The target was phosphoribosylanthranilate isomerase from the Parcubacteria group.

Target sequence: MDNFLSKILEAIKKLGIKPIIYGSFGVVNYLGNFKKFEDIDILIDDEFVNKRWEEFKKLLEGSNFNLVDENEHEFELDNKKVGFASKNILIRDKIINDYSELIQYKNTNALTLKPEDFLVAYKFSIKDGYRINTREKKDKDIINMLEAYLVR

Starting minibinder: QSESRREFRELLRLVIEFFRTGDYDEDNLTPEEQEEFKGHYQNFVSFIEAYRASKDDDDALLKKYVKSKEFRDFKRFLTRVLSRQ

The predicted pose of the binder on its target:
Amino acid sequence: MDNFLSKILEAIKKLGIKPIIYGSFGVVNYLGNFKKFEDIDILIDDEFVNKRWEEFKKLLEGSNFNLVDENEHEFELDNKKVGFASKNILIRDKIINDYSELIQYKNTNALTLKPEDFLVAYKFSIKDGYRINTREKKDKDIINMLEAYLVR
Amino acid sequence: QSESRREFRELLRLVIEFFRTGDYDEDNLTPEEQEEFKGHYQNFVSFIEAYRASKDDDDALLKKYVKSKEFRDFKRFLTRVLSRQ
Repeated sequence: MDNFLSKILEAIKKLGIKPIIYGSFGVVNYLGNFKKFEDIDILIDDEFVNKRWEEFKKLLEGSNFNLVDENEHEFELDNKKVGFASKNILIRDKIINDYSELIQYKNTNALTLKPEDFLVAYKFSIKDGYRINTREKKDKDIINMLEAYLVR
Repeated sequence: QSESRREFRELLRLVIEFFRTGDYDEDNLTPEEQEEFKGHYQNFVSFIEAYRASKDDDDALLKKYVKSKEFRDFKRFLTRVLSRQ
């Protein structure tokens, strides 16, 4: 999974932006490989999933990523999936107050959330309704483990 | 205080390891062990919820939990099931 992330970051490197590692792969930073992760979720500047989407799409396709869902901005490479969304959701959903709260993801140019902010994000996601039972159980395990992590 | 947190971190490490090695893998646990885990995990989650709800002094709750039968039994259970893999 880290090799897959490296391919993603290399593919978008020339845009000069700092992508944000989000979702269940992001919590690996705190919980280790506590769950198997099939997908990577990345937040990027809003323009790349809106007015500059065609430029972004061409950039990923030029690095051999295959678009598998245009509405969800999902690509596939080597049977692994990455989805892109606007980083605006972090402020909109009150997950963070300011982008300066983001921290560096390992030794990369990417950013990620603090554990307390991941907890807010997962609790918000679970209250979104219309969750399938299997997804909800995994999200509850992540919430429980983040809450335990914050006790330490 | 640091002793109670050290004891809790050890249990947390075991729980994370258990989830990493396939907590949902029926080949590794008997049905009886799966039910035992559910009970232990519920006690663990109940503690976490109580700790997070206690807004003033959480150290007393943590000290009580790490000295509890529930904590000891969960740690023994996880140590046992993880050691045979």

All structures and effects on binding described here were computed, and none was measured.

## Variant 1: position 20

The first mutation took the binder's arginine 20 to leucine. The arginine had rested against the target's loop residues Asn33 and Phe34, sharing a backbone-to-backbone hydrogen bond with Phe34. Predicted affinity fell, so the starting sequence remained the working design. No reliable pose emerged, but a branched, greasy side chain may have suited this partly polar loop poorly.

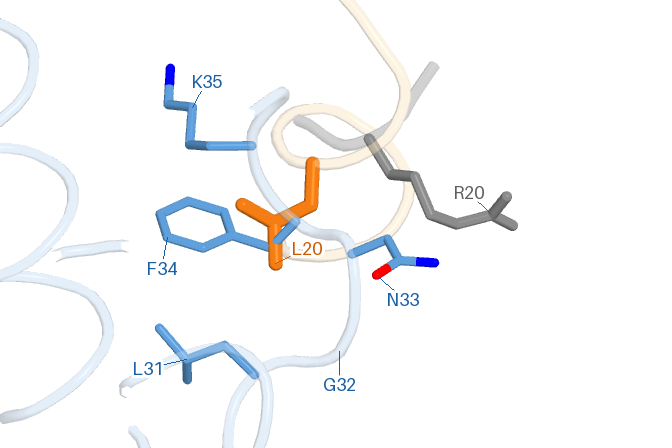
Arginine 20 (gray, old) to leucine (orange, new), overlaid on the earlier pose near target Asn33 and Phe34 (blue). Dashes in these pictures mark polar contacts in a single prediction; the description keeps to bonds found in a majority of the models.

## Variant 2: positions 16 and 20

Arginine 20 to leucine came again, now with isoleucine 16 to phenylalanine. The isoleucine, on the binder's first helix, had touched the target's hydrophobic Leu31, Phe34 and Met145. The pair was predicted to be strongly deleterious. The binder could not be placed with confidence, leaving each side chain's role unclear.

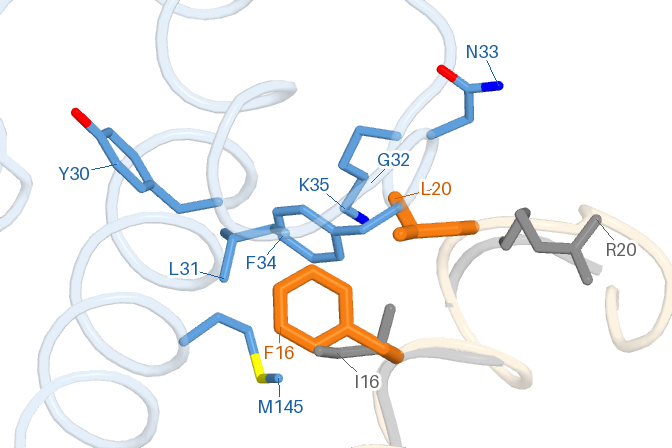
Isoleucine 16 to phenylalanine and arginine 20 to leucine, overlaid on the earlier pose near target Leu31, Phe34 and Met145.

## Variant 3: position 16

Isoleucine 16 to phenylalanine was then tried alone, facing the same hydrophobic patch. It was predicted to be neutral and was not kept. The ring held target Leu31 and Met145 but lost Phe34, while binder Tyr41 gained contact with Met145. The patch apparently accepted extra bulk without rewarding it.

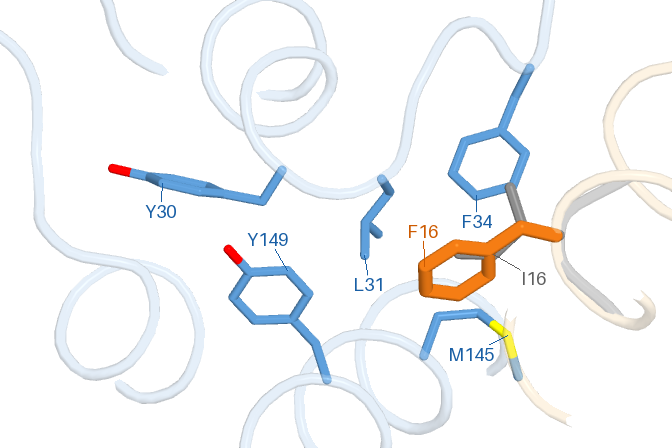
Isoleucine 16 to phenylalanine, with target Leu31, Phe34 and Met145.

## Variant 4: positions 5 and 48

This variant combined arginine 5 to tyrosine with isoleucine 48 to glutamate. The arginine had hydrogen-bonded to the backbone of target Val151, and the isoleucine, on the second helix, had lain against target Glu147 and Ala148. A much weaker binder was expected, and its pose was uncertain. A negative charge beside Glu147 was a plausible cause, though neither mutation was isolated.

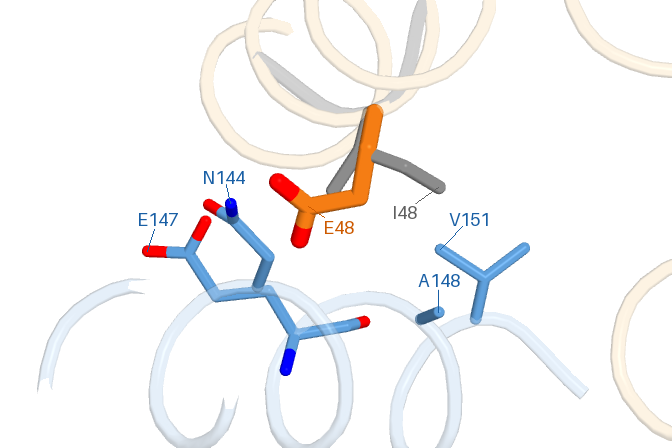
Isoleucine 48 to glutamate, overlaid on the earlier pose near target Glu147 and Ala148.

## Variant 5: position 52

Further along the second helix came arginine 52 to glutamine, replacing a side chain that had leaned on target Leu150. The mutation was predicted to weaken binding. Without a dependable pose, the contacts offered no explanation.

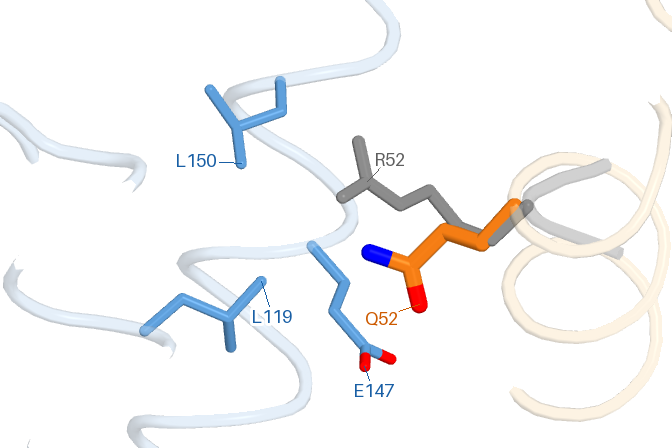
Arginine 52 to glutamine, overlaid on the earlier pose near target Glu147 and Leu150.

## Variant 6: position 41

Tyrosine 41 to histidine altered a second-helix residue that had both touched and hydrogen-bonded to target Asn144. Predicted affinity fell sharply. The modelled complex was unreliable, but the shorter histidine may have failed to reach as far as the tyrosine hydroxyl.

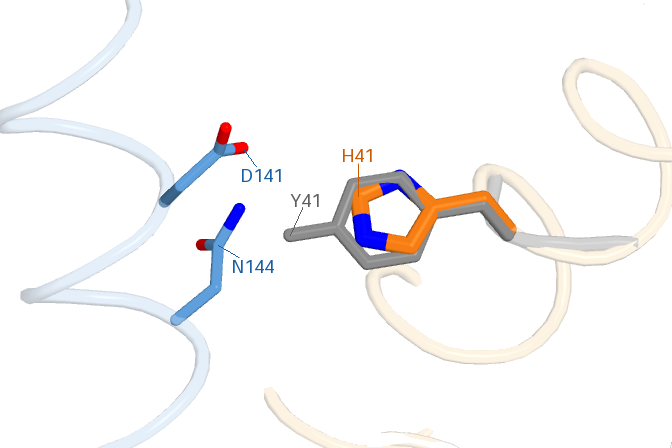
Tyrosine 41 to histidine, overlaid on the earlier pose near target Asp141 and Asn144.

## Variant 7: position 8

On the first helix, phenylalanine 8 to leucine replaced a ring that had covered target Ala148 and Val151. This was predicted to be deleterious. No trustworthy pose resulted, although leucine perhaps covered less of that nonpolar surface than a broad ring did.

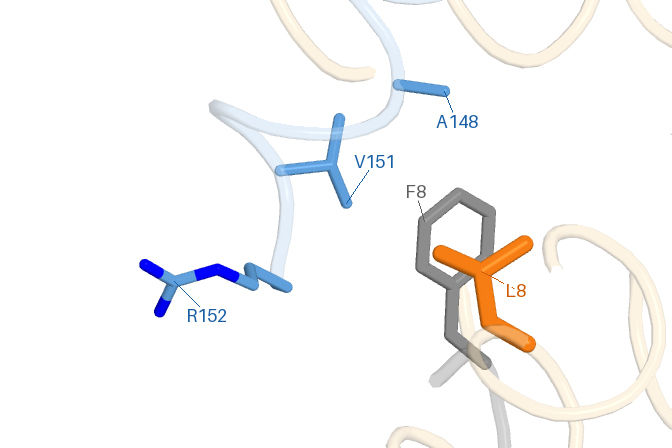
Phenylalanine 8 to leucine, with target Ala148, Val151 and Arg152.

## Variant 8: positions 20 and 52

Next came arginine 20 to glutamine and arginine 52 to isoleucine. The first arginine had met target Asn33 and Phe34, the second Leu150. Predicted affinity held steady, and the working design stayed as it was.

Glutamine preserved the loop contacts and backbone hydrogen bond, suggesting that position 20 needed no positive charge. Isoleucine only grazed target Glu147 and Val151. Elsewhere, binder Ile16 lost target Phe34, and binder Tyr24 lost its packing on Lys137 and its bond to Asp141.

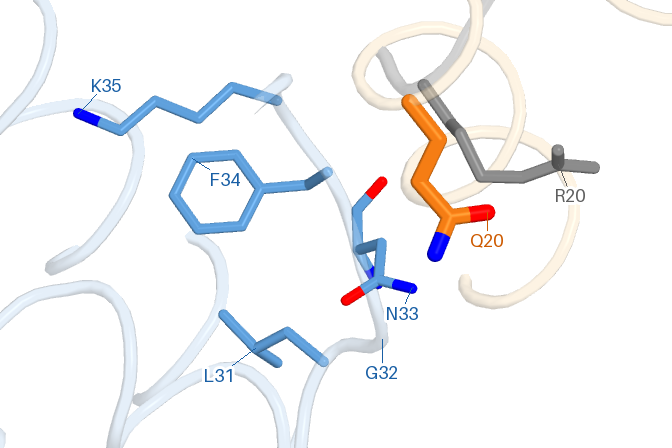
Arginine 20 to glutamine, with target Asn33 and Phe34.

## Variant 9: positions 12 and 19

Leucine 12 to isoleucine was paired with phenylalanine 19 to leucine, both on the first helix. The old leucine had touched target Ala148, and the phenylalanine had spanned target Phe34, Asp141 and Met145. Together they were predicted to weaken binding greatly, and no clear pose was found. Either the lost ring or isoleucine's branching close to the helix backbone could have been responsible.

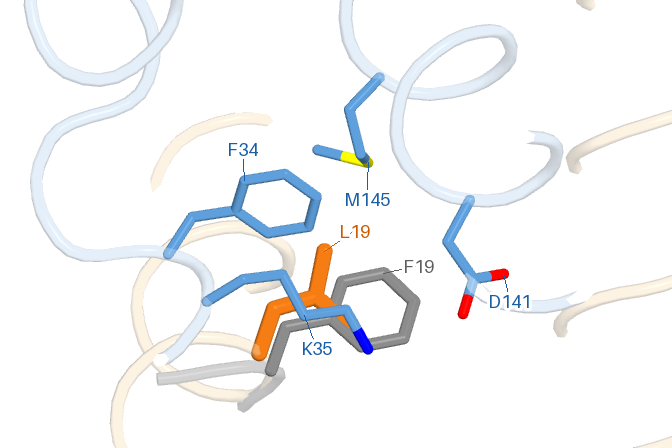
Phenylalanine 19 to leucine, overlaid on the earlier pose near target Phe34, Asp141 and Met145.

## Variant 10: position 24

In a binder loop, tyrosine 24 to serine replaced a residue hydrogen-bonded to target Lys137 and Asp141. The prediction was neutral, and the mutation was set aside. Serine made no lasting contact, binder Ile16 and Arg20 lost some packing, and binder Arg9 gained a hydrogen bond to the backbone of target Arg152. The tyrosine's bonds seemed dispensable, perhaps because water could replace them.

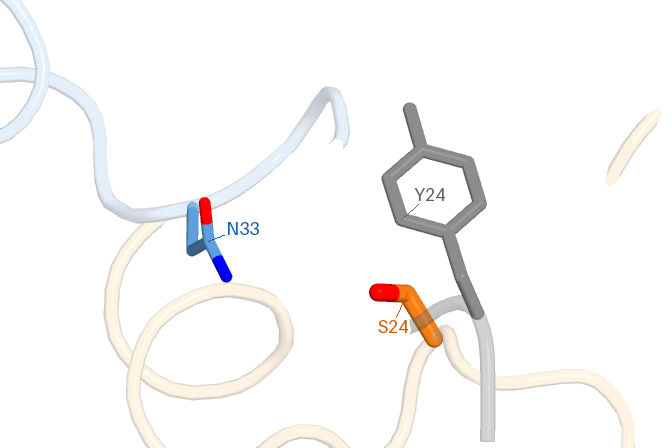
Tyrosine 24 to serine near target Asn33, with the old binder overlaid on the new pose.

## Variant 11: position 20

Arginine 20 to glycine removed the side chain that had lain along target Asn33 and Phe34. Predicted affinity rose sharply, and this became the working design.

Glycine kept the backbone hydrogen bond to Phe34 without the packing. Binder Leu62 now reached target Val151, while binder Tyr24 lost its packing on Lys137 and its bond to Asp141. Taken with leucine and glutamine, this suggested that the backbone mattered most here, and that having no side chain let the binder settle more comfortably against the loop.

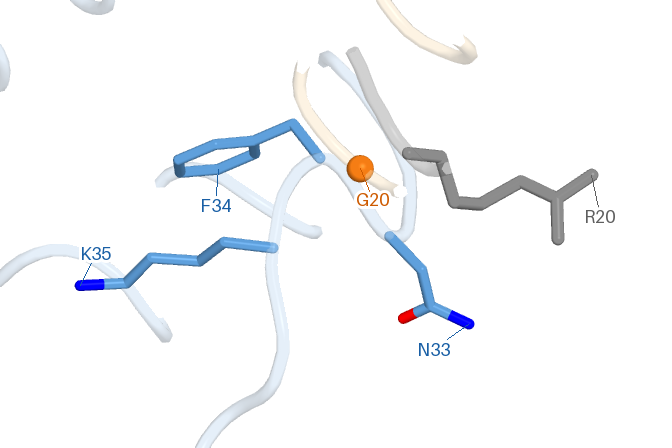
Arginine 20 to glycine, with target Asn33, Phe34 and Lys35.

## Variant 12: position 48

With Gly20 carried forward, isoleucine 48 to histidine changed the residue over target Glu147 and Ala148. The variant was expected to be a far weaker binder. Its placement was doubtful, but a polar ring probably fitted poorly where an aliphatic group had met the alanine's methyl.

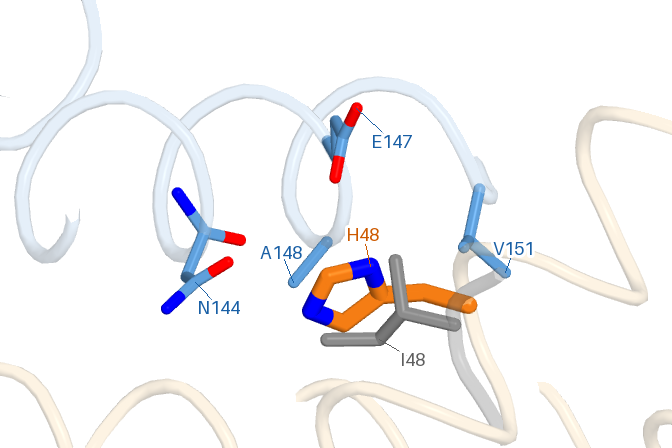
Isoleucine 48 to histidine, with target Glu147 and Ala148.

## Variant 13: positions 41 and 52

Tyrosine 41 to histidine returned alongside arginine 52 to methionine. In the working design, the tyrosine hydrogen-bonded to target Asp141 and Asn144, while the arginine only brushed Glu147 and Leu150. The combination was predicted to be highly deleterious and gave no convincing pose. Histidine was the likelier culprit, given its earlier effect alone, but methionine's share was unknown.

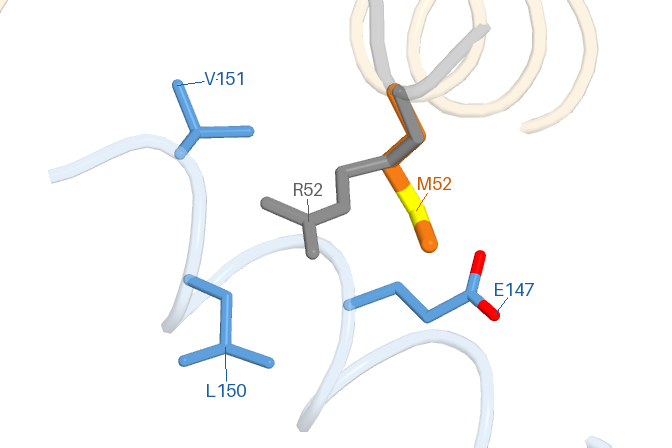
Arginine 52 to methionine, overlaid on the earlier pose near target Glu147 and Leu150.

## Variant 14: position 12

Leucine 12 to glutamine put an amide where the binder had touched target Ala148 and Tyr149. Predicted affinity was essentially unchanged, so leucine stayed. Glutamine retained Ala148 and lost Tyr149, implying that leucine's contact with that ring contributed little.

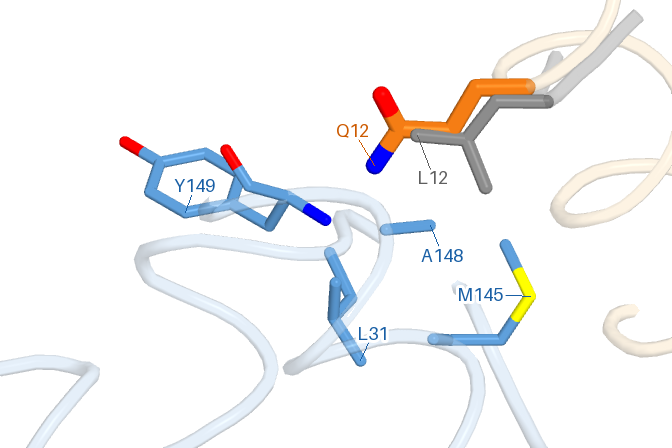
Leucine 12 to glutamine, with target Ala148 and Tyr149.

## Variant 15: position 48

Isoleucine 48 to arginine brought a positive charge to the contact with target Glu147 and Ala148. Predicted affinity dropped steeply, and the pose was unresolved. Although arginine could in principle pair with Glu147, the site appeared to prefer compact, nonpolar packing, consistent with the glutamate and histidine variants.

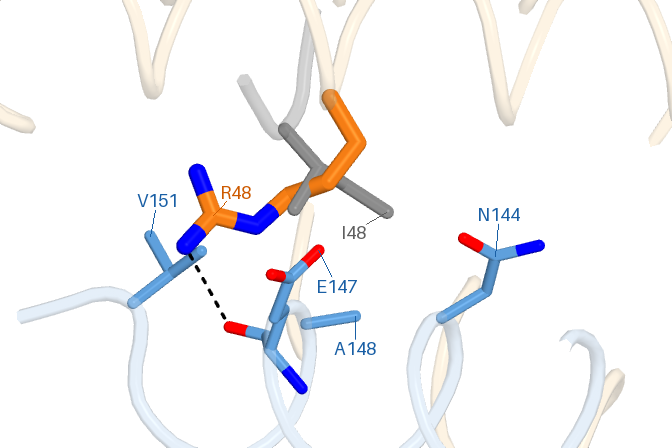
Isoleucine 48 to arginine, with target Glu147 and Ala148.

## Variant 16: position 41

Tyrosine 41 to phenylalanine removed just the hydroxyl that had bonded to target Asp141 and Asn144. A weaker binder was expected. The ring still rested on Asn144, but both hydrogen bonds were gone, and binder Ile16 lost target Met145. The hydroxyl therefore seemed to contribute beyond the ring's packing.

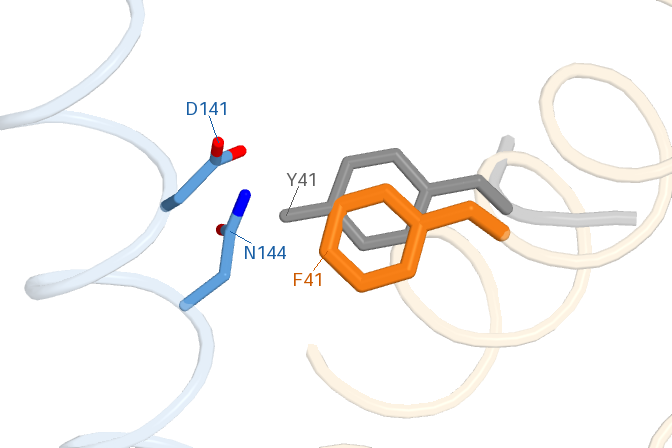
Tyrosine 41 to phenylalanine, with target Asp141 and Asn144.

## Variant 17: positions 8 and 12

Phenylalanine 8 to tyrosine came with leucine 12 to phenylalanine. Both old residues had touched target Ala148, the first also reaching Val151 and the second Tyr149. The pair was predicted to strengthen binding and joined Gly20 in the working design.

Binder Tyr8 hydrogen-bonded to the backbone of target Ala148 and lay against Val151 and Arg152, while binder Phe12 spread across Met145, Ala148, Tyr149 and Arg152. The binder's Ile48 and Arg52 gained packing on Val151 as its Leu62 lost it, and its Arg5 lost a bond to the Arg152 backbone. The new hydrogen bond, the wider aromatic coverage or both may have helped, since neither mutation was tested alone.

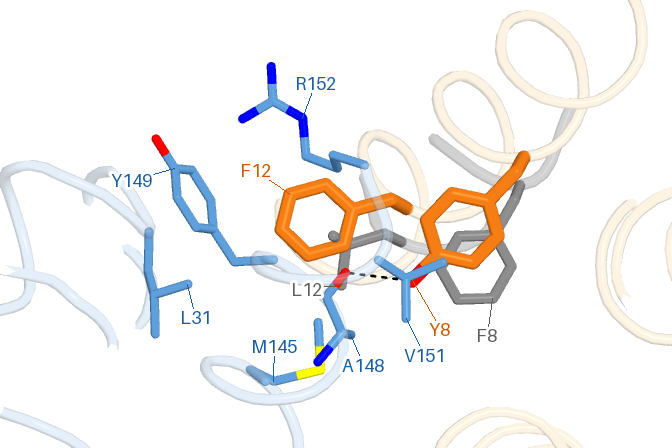
Phenylalanine 8 to tyrosine and leucine 12 to phenylalanine, with target Met145, Ala148, Tyr149, Val151 and Arg152.

## Variant 18: positions 16 and 48

Isoleucine 16 to asparagine was combined with isoleucine 48 to valine. The former had contacted target Leu31, Phe34 and Met145, the latter Glu147, Ala148 and Val151. The variant was predicted to be neutral and was not adopted. Asparagine touched only Leu31 but hydrogen-bonded to its backbone, possibly offsetting the lost packing. Valine kept Glu147 and Ala148, as might suit another small aliphatic residue.

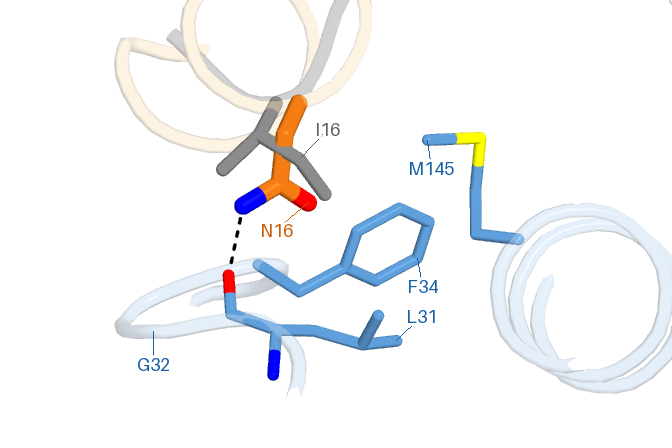
Isoleucine 16 to asparagine, with target Leu31, Phe34 and Met145.

## Variant 19: position 41

Tyrosine 41 to serine put a hydroxyl on a much shorter side chain opposite the tyrosine's partners, target Asp141 and Asn144. This was predicted to weaken binding severely. Serine found no stable contact, and binder Ile16, Phe19 and Val45 lost target Phe34, Asp141 and Asn144, respectively. The hydroxyl apparently needed the ring to carry it within reach.

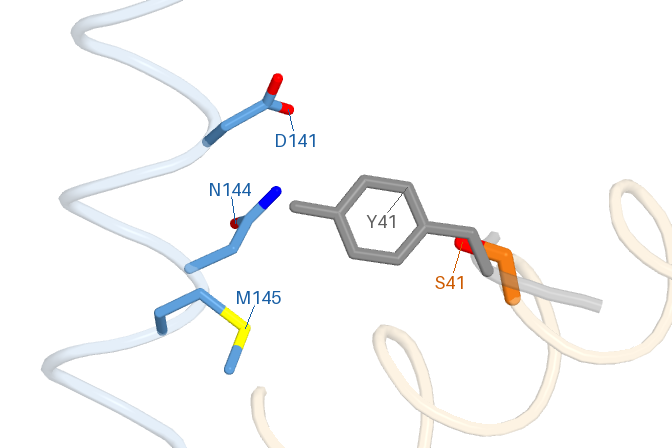
Tyrosine 41 to serine, with target Asp141, Asn144 and Met145.

## What the predictions favored

The best design overall was variant 17, expected to be a much stronger binder than the start. It carried phenylalanine 8 to tyrosine, leucine 12 to phenylalanine and arginine 20 to glycine.

Final sequence: QSESRREYRELFRLVIEFFGTGDYDEDNLTPEEQEEFKGHYQNFVSFIEAYRASKDDDDALLKKYVKSKEFRDFKRFLTRVLSRQ

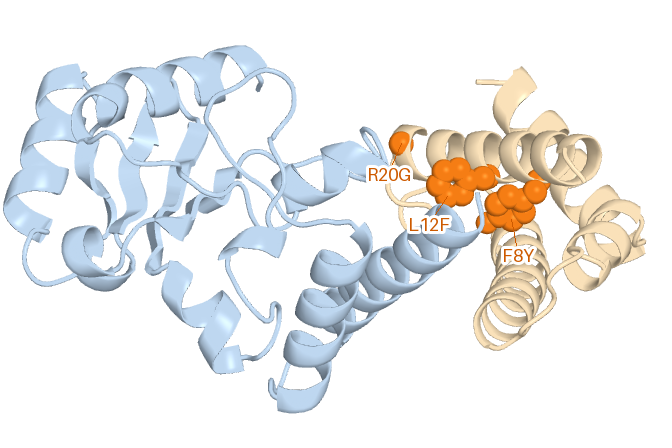
The whole final complex, with the target pale blue, the binder pale orange and the side chains that differ from the start as orange spheres.

The predictions favored two binder helices covering the target's Met145, Ala148 and Val151. On the first helix, that meant aromatic residues at positions 8 and 12, best as tyrosine and phenylalanine together, and probably phenylalanine at 19. Glycine was preferred at 20, beside the target's Phe34 loop. On the second helix, position 41 called for tyrosine, with both the reach and the hydroxyl to engage target Asp141 and Asn144, and position 48 for a compact aliphatic residue such as isoleucine or valine.

Binder positions 16 and 24 were more forgiving. Evidence at 52 was mixed, though its arginine formed a salt bridge with target Glu147 in the final model. The predictions argued against leucine at 8 or 20, glutamine at 52, charged or polar residues at 48, and giving up either the ring or the hydroxyl at 41.